# Mutating a minibinder against the prefoldin alpha subunit

The starting design is a helical minibinder of 93 residues that lies along helices of its target, the prefoldin alpha subunit from Exobasidiomycetes. Its second helix makes most of the contact, helped by the first.

Target sequence: MSGSGQIDVGDLTPQQLLDVRQQLTSELQHLTASYGQLKAAQLKFKSCLDSLEEMGSKAEGKESLIPLSASLYVPGKLRNTQKVIVDVGTGYYIEKDIPSAQKMYKEKISFVQKSLDELQATIVRKEDNMKVVRDVLTVKAAQAKQQQELQQREQTGAPSQTS

Starting design: NDELLRELEDLLDQRRAEAEERAEEARRSRDDPESFARKLREAERAEDQFFDAKQIYYRFLDEDLSPEEREEFEREYEEAKRAFDDFLRAVNQ

Folding the sequences together gives this model.
Amino acid sequence: MSGSGQIDVGDLTPQQLLDVRQQLTSELQHLTASYGQLKAAQLKFKSCLDSLEEMGSKAEGKESLIPLSASLYVPGKLRNTQKVIVDVGTGYYIEKDIPSAQKMYKEKISFVQKSLDELQATIVRKEDNMKVVRDVLTVKAAQAKQQQELQQREQTGAPSQTS
Amino acid sequence: NDELLRELEDLLDQRRAEAEERAEEARRSRDDPESFARKLREAERAEDQFFDAKQIYYRFLDEDLSPEEREEFEREYEEAKRAFDDFLRAVNQ
């Protein structure tokens, strides 16, 4: 009857439905853990971005005394070309100026966000599948119980039957 | 807080494992419809607690929550932990 080539969940046995249910639960836990790991990495990138912004803010305007001669000093400000060392992967570290490091972390954050969105969509789809499997199992359990009750009435002398 | 995140991840795994064990008990009871139905309800309750823990975990990870909202979700986490402990005691009696 089905033209789709896909197995209808209602055609599965209770044993098969329990197997699907267990597989979905395992997949959901794995996907949830992956989501948490990616979120933790994104939070670390955001923390790095915040630190870079603070470093740039605090370093400018710091005052010190600059010698002009052995006995003459003037107040001045250190003008920092602030640079940081970042991990660019493969175990290599590269010196970058603050704006370039900020851009790198912003791009990493955005890339991870795309992965988080894809994981969430997959998780929602599997949760919906789980709800369907649970509903079908409940119906099949109720049907089996009703059939057992009918068989018990037949064995103990059914007072009235409709056939 | 990395320690709390690790605790939340452990809680999720424990609830997943409990849901799997309840489903396996239902599988062992499948030839007795009354026991099968009862064990399925136990498995469903364990799965609901797993789904609740997932929602708490997501909300705790949510950066958009205010500190006040995070404190509320942490209280919900402790409440969910107690409910799971109560569930385990009921099933093991």

Structures and binding effects here are computed predictions, not experimental measurements. Mutations always refer to the binder, and each variant is made from and compared with the best design so far.

## R27Y

Q: Is R27Y predicted to help binding, hinder it, or neither?

A: It hinders it. In helix 1, tyrosine keeps arginine's contacts with target Q15 and L18 and hydrogen-bonds to Q15, but loses the salt bridge to target D19. That charge pair is probably worth more than the new bond.

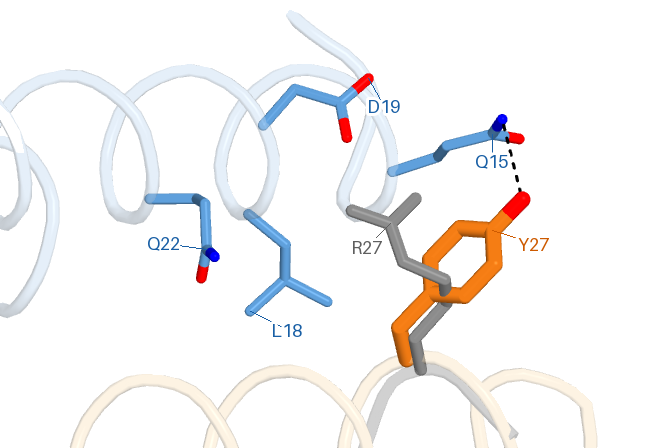
R27Y near target Q15, L18 and D19, with the old side chain gray, the new one orange and target residues blue. Dashes in these pictures mark polar contacts in a single prediction; the description keeps to bonds found in a majority of the models.

## R16Q, E47Y and Y57N

Q: Do R16Q, E47Y and Y57N leave predicted binding intact?

A: No, they impair it severely, and no reliable placement emerges. Originally, R16 touches target T25 and Q29, E47 pairs with target R21 and R134, and Y57 covers target T32 and G36. Losing either charge or aromatic bulk could be responsible.

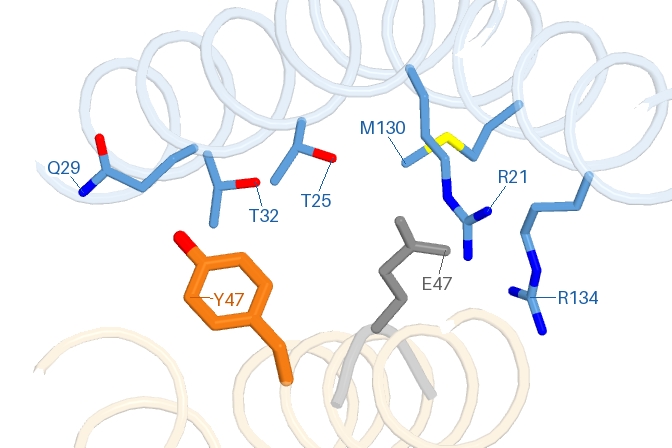
E47Y near target R21, M130 and R134, overlaid on the earlier pose.

## D48K

Q: Compared with the best design so far, does D48K improve predicted binding?

A: No, it declines sharply, leaving the binder's position uncertain. D48 in helix 2 forms a salt bridge with target R134, so lysine probably turns attraction into repulsion.

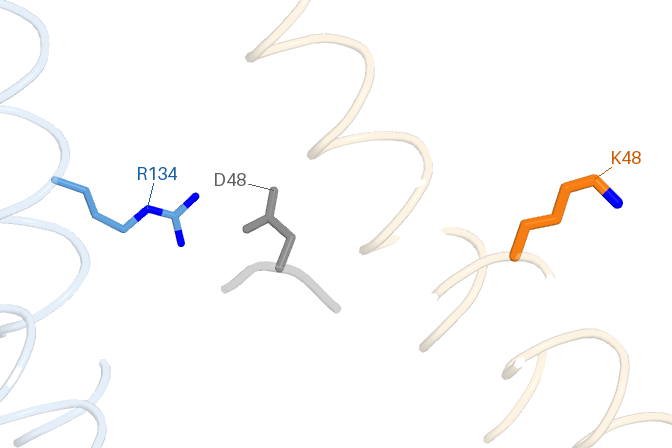
D48K near target R134, overlaid on the earlier pose.

## A26W, R30N, E47D and F51Y

Q: Do A26W, R30N, E47D and F51Y strengthen modelled binding?

A: No, it gets much weaker, with no dependable pose. Beforehand, A26 and R30 only graze target L18 and Q15, while F51 meets target L28. A shorter acid at 47 might miss the target's arginines, or tryptophan might crowd the interface, but neither effect is isolated.

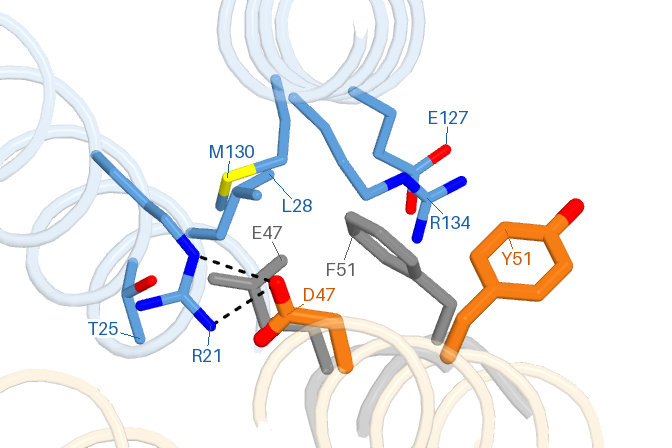
E47D and F51Y near target R21, L28 and R134.

## A23I

Q: What is the predicted verdict on A23I?

A: A large help. Alanine in helix 1 merely brushes target L18, whereas isoleucine rests against target R21 and Q22, and binder E20 gains contact with target T25. The larger hydrophobic side chain plausibly fills spare space. This becomes the best design so far.

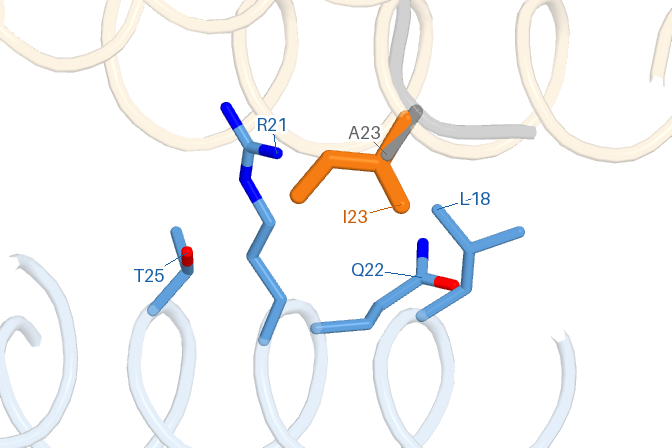
A23I among target L18, R21, Q22 and T25.

## R27E, L40N, F50Y and R89E

Q: Does predicted binding survive R27E, L40N, F50Y and R89E intact?

A: No, it suffers badly. E27 hydrogen-bonds to target Q15 but brings negative charge near target D19. N40 exchanges hydrophobic contact with target L137 for hydrogen bonds to R21 and T138, and Y50 loosens contact with target L28 and Q29. Position 89 stays off the interface. The new bonds apparently cannot offset repulsion and poorer packing.

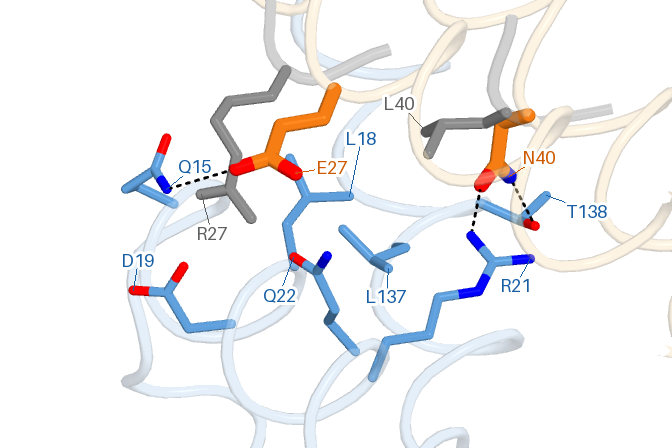
R27E and L40N near target Q15, D19, R21, L137 and T138.

## R16A, K54R and Y58F

Q: Against the best design so far, do R16A, K54R and Y58F improve computed binding?

A: Yes, it improves. A16 still touches target Q29. R54 keeps the salt bridge to target E127 and reaches I123, while F58 adds target Q120 and I123 to its contacts with T32 and Y35. Binder D62 also pairs with target K39. Broader contact may explain the gain, though no mutation earns individual credit. All three are carried forward.

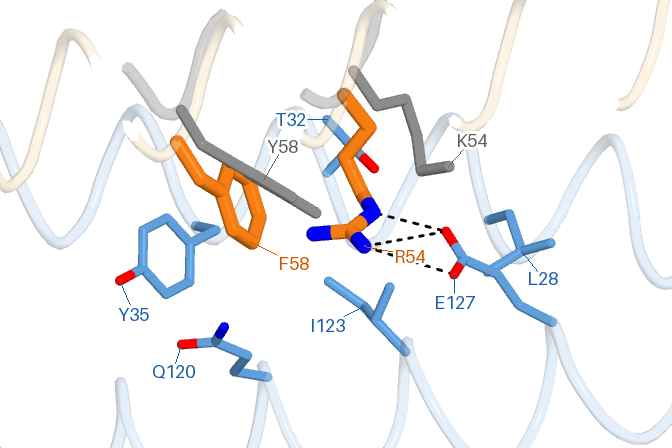
Y58F and K54R near target T32, Y35, Q120, I123 and E127.

## E34M, L40A and D62L

Q: Are E34M, L40A and D62L expected to strengthen binding?

A: No, it weakens greatly. M34 settles against target K145, but A40 scarcely reaches target L137. In the loop, L62 gives up a hydrogen bond to target Y35 and the salt bridge to K39. These losses likely outweigh the added contact.

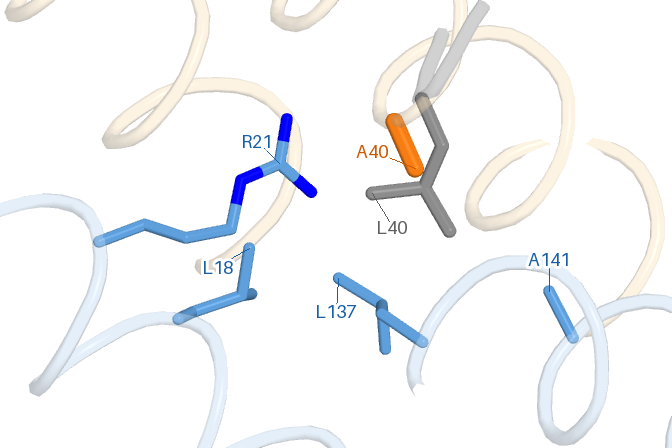
L40A near target L18, R21, L137 and A141.

## E47L

Q: In the prediction, is E47L a help, a hindrance, or neither?

A: A hindrance. Leucine touches target R21, T25 and M130 but cannot reproduce glutamate's salt bridges with R21 and R134. Several contacts elsewhere also disappear. This arginine-rich patch seems to prefer an acid.

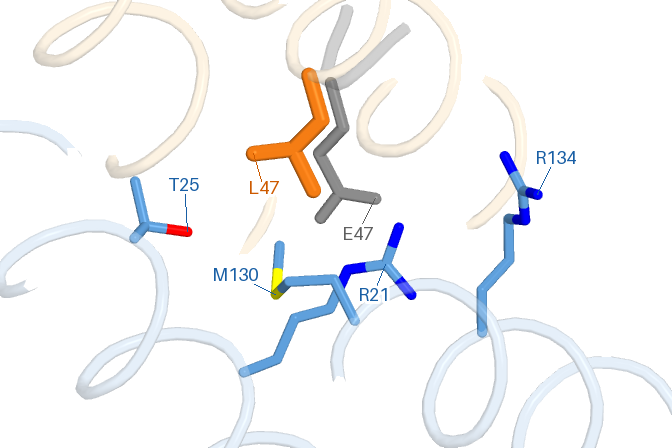
E47L among target R21, T25, M130 and R134.

## R27K, E44D, F51A and F87L

Q: Do R27K, E44D, F51A and F87L preserve predicted binding?

A: Yes, and they improve it. K27 retains the salt bridge to target D19. D44 pairs with target R21 as well as R134, and binder R30 gains a hydrogen bond to target Q15. A51 surrenders contact with target E127, M130 and K131, while position 87 in helix 3 stays off the interface. Better charge pairing may outweigh the lost ring. All four join the best design so far.

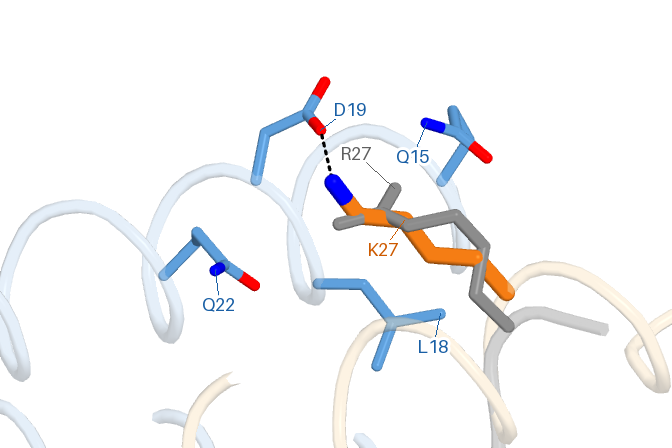
R27K near target Q15, L18, D19 and Q22.

## F58L

Q: Does F58L improve modelled binding over the best design so far?

A: No, it is on a par. Leucine keeps contact with target Y35 but loses T32 and I123, suggesting that a ring is dispensable at this end of helix 2. F58 stays.

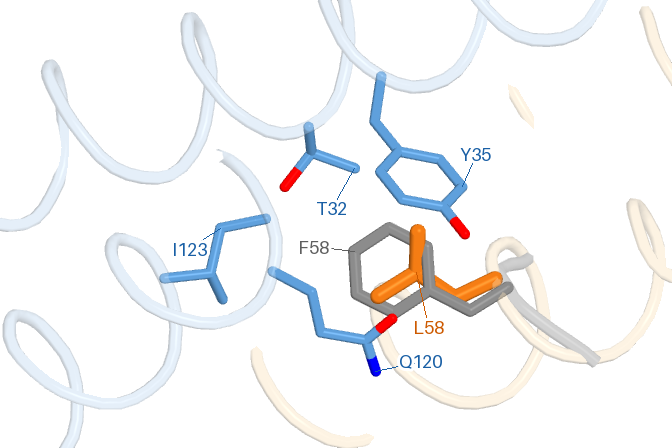
F58L near target T32, Y35, Q120 and I123.

## I23W, A43D, R54F and E63D

Q: Do I23W, A43D, R54F and E63D strengthen predicted binding?

A: No, it gets far weaker, and the binder adopts a different pose. W23 leaves target L18, R21 and Q22 for F45, K108 and F111. F54 meets target L72 instead of pairing with E127, and neither D43 nor D63 holds a contact. Excess bulk at 23 or lost charge at 54 could explain the move.

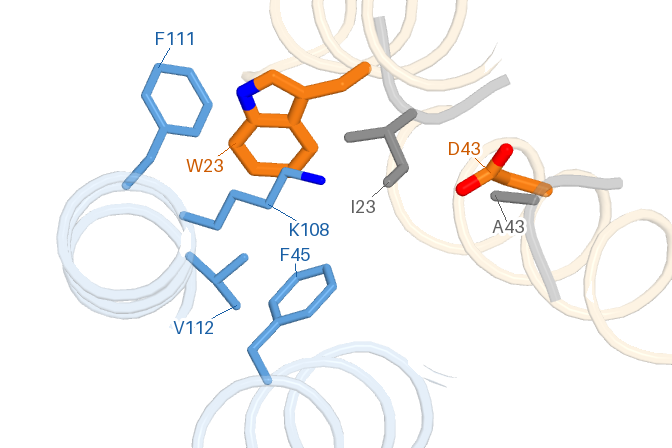
I23W and A43D with target F45, K108 and F111, the old binder overlaid on the new pose.

## A16K, F36A, A43G and E47H

Q: What is the computed verdict on A16K, F36A, A43G and E47H?

A: A major hindrance. K16 still touches target Q29, G43 makes a backbone hydrogen bond to target R21, and H47 hydrogen-bonds to target E127. However, A36 abandons the hydrophobic patch of target P14, L18, L137 and A141. That is a likely cause, although glycine may also destabilize helix 2.

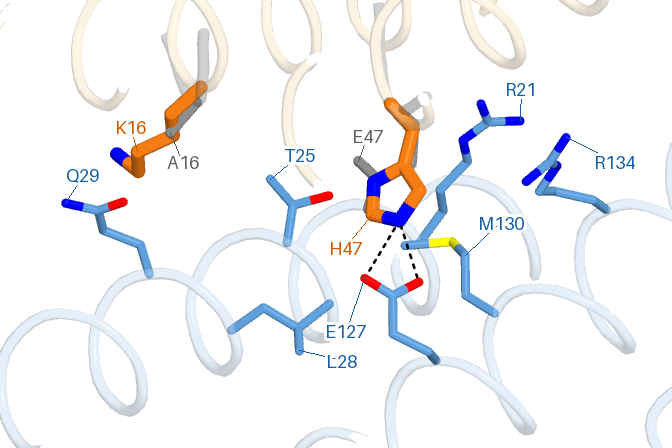
E47H and A16K near target Q29, E127 and M130.

## A16E, R30K, P33V and R54K

Q: Do A16E, R30K, P33V and R54K leave modelled binding intact?

A: No, they impair it heavily, and the binder cannot be placed reliably. The mutations alter residues touching target Q29, Q15, the A144/K145/Q148 patch and E127, respectively. Lysine works at 54 in earlier designs, and the contacts do not single out a cause.

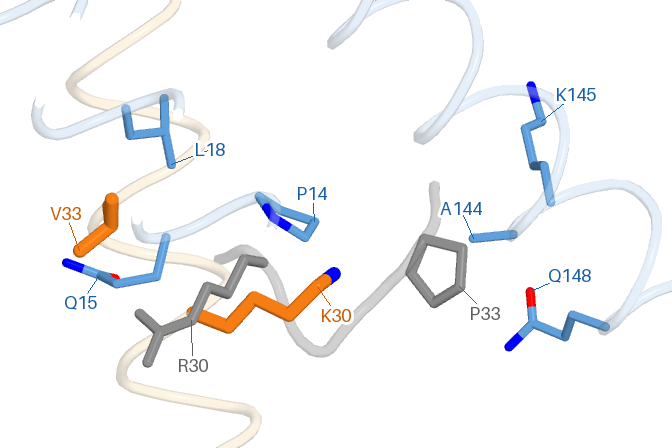
P33V and R30K near target Q15, A144, K145 and Q148, overlaid on the earlier pose.

## F58H

Q: Relative to the best design so far, does F58H improve predicted binding?

A: No, it stays about the same. Like leucine, histidine retains only target Y35, which suggests that phenylalanine's contacts with target T32 and I123 contribute little. F58 is kept.

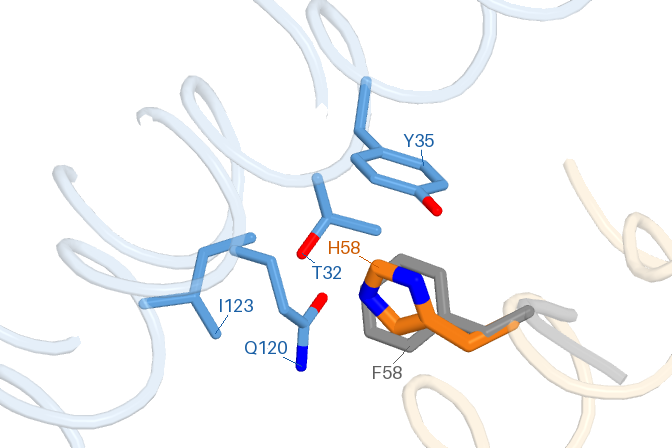
F58H near target T32, Y35, Q120 and I123.

## The final design

The best design overall combines R16A, A23I, R27K, E44D, F51A, K54R, Y58F and F87L. It is predicted to bind far better than the start, with a confidently modelled interface.

Final sequence: NDELLRELEDLLDQRAAEAEERIEEAKRSRDDPESFARKLREADRAEDQFADARQIYFRFLDEDLSPEEREEFEREYEEAKRAFDDLLRAVNQ

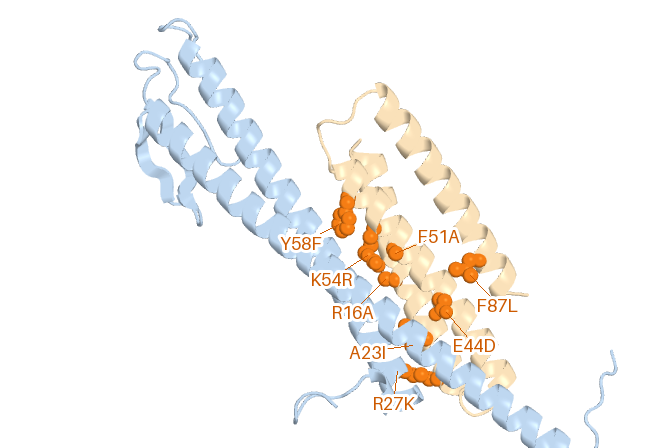
The final complex, with the target pale blue, the binder pale orange and mutated side chains as orange spheres.

## What this target wants

The predictions favor acids at binder positions 44, 47 and 48, around target R21 and R134, and positive side chains at 27 and 54, opposite target D19 and E127. Single mutations support the charges at 27, 47 and 48, though in the final model D44 and D48 supply the salt bridges to the arginines.

They also favor isoleucine over alanine at 23, against target L18, R21 and Q22. With evidence only from combined mutations, they favor keeping the nonpolar P33, F36, L40 and F50, along with Y57. Position 58 accepts phenylalanine, leucine or histidine beside target Y35, and alanine is tolerated at 16 and 51.

The modelled outcomes argue against placing like charges together, shrinking the hydrophobic residues facing target L137, or trading salt bridges and close packing for extra hydrogen bonds.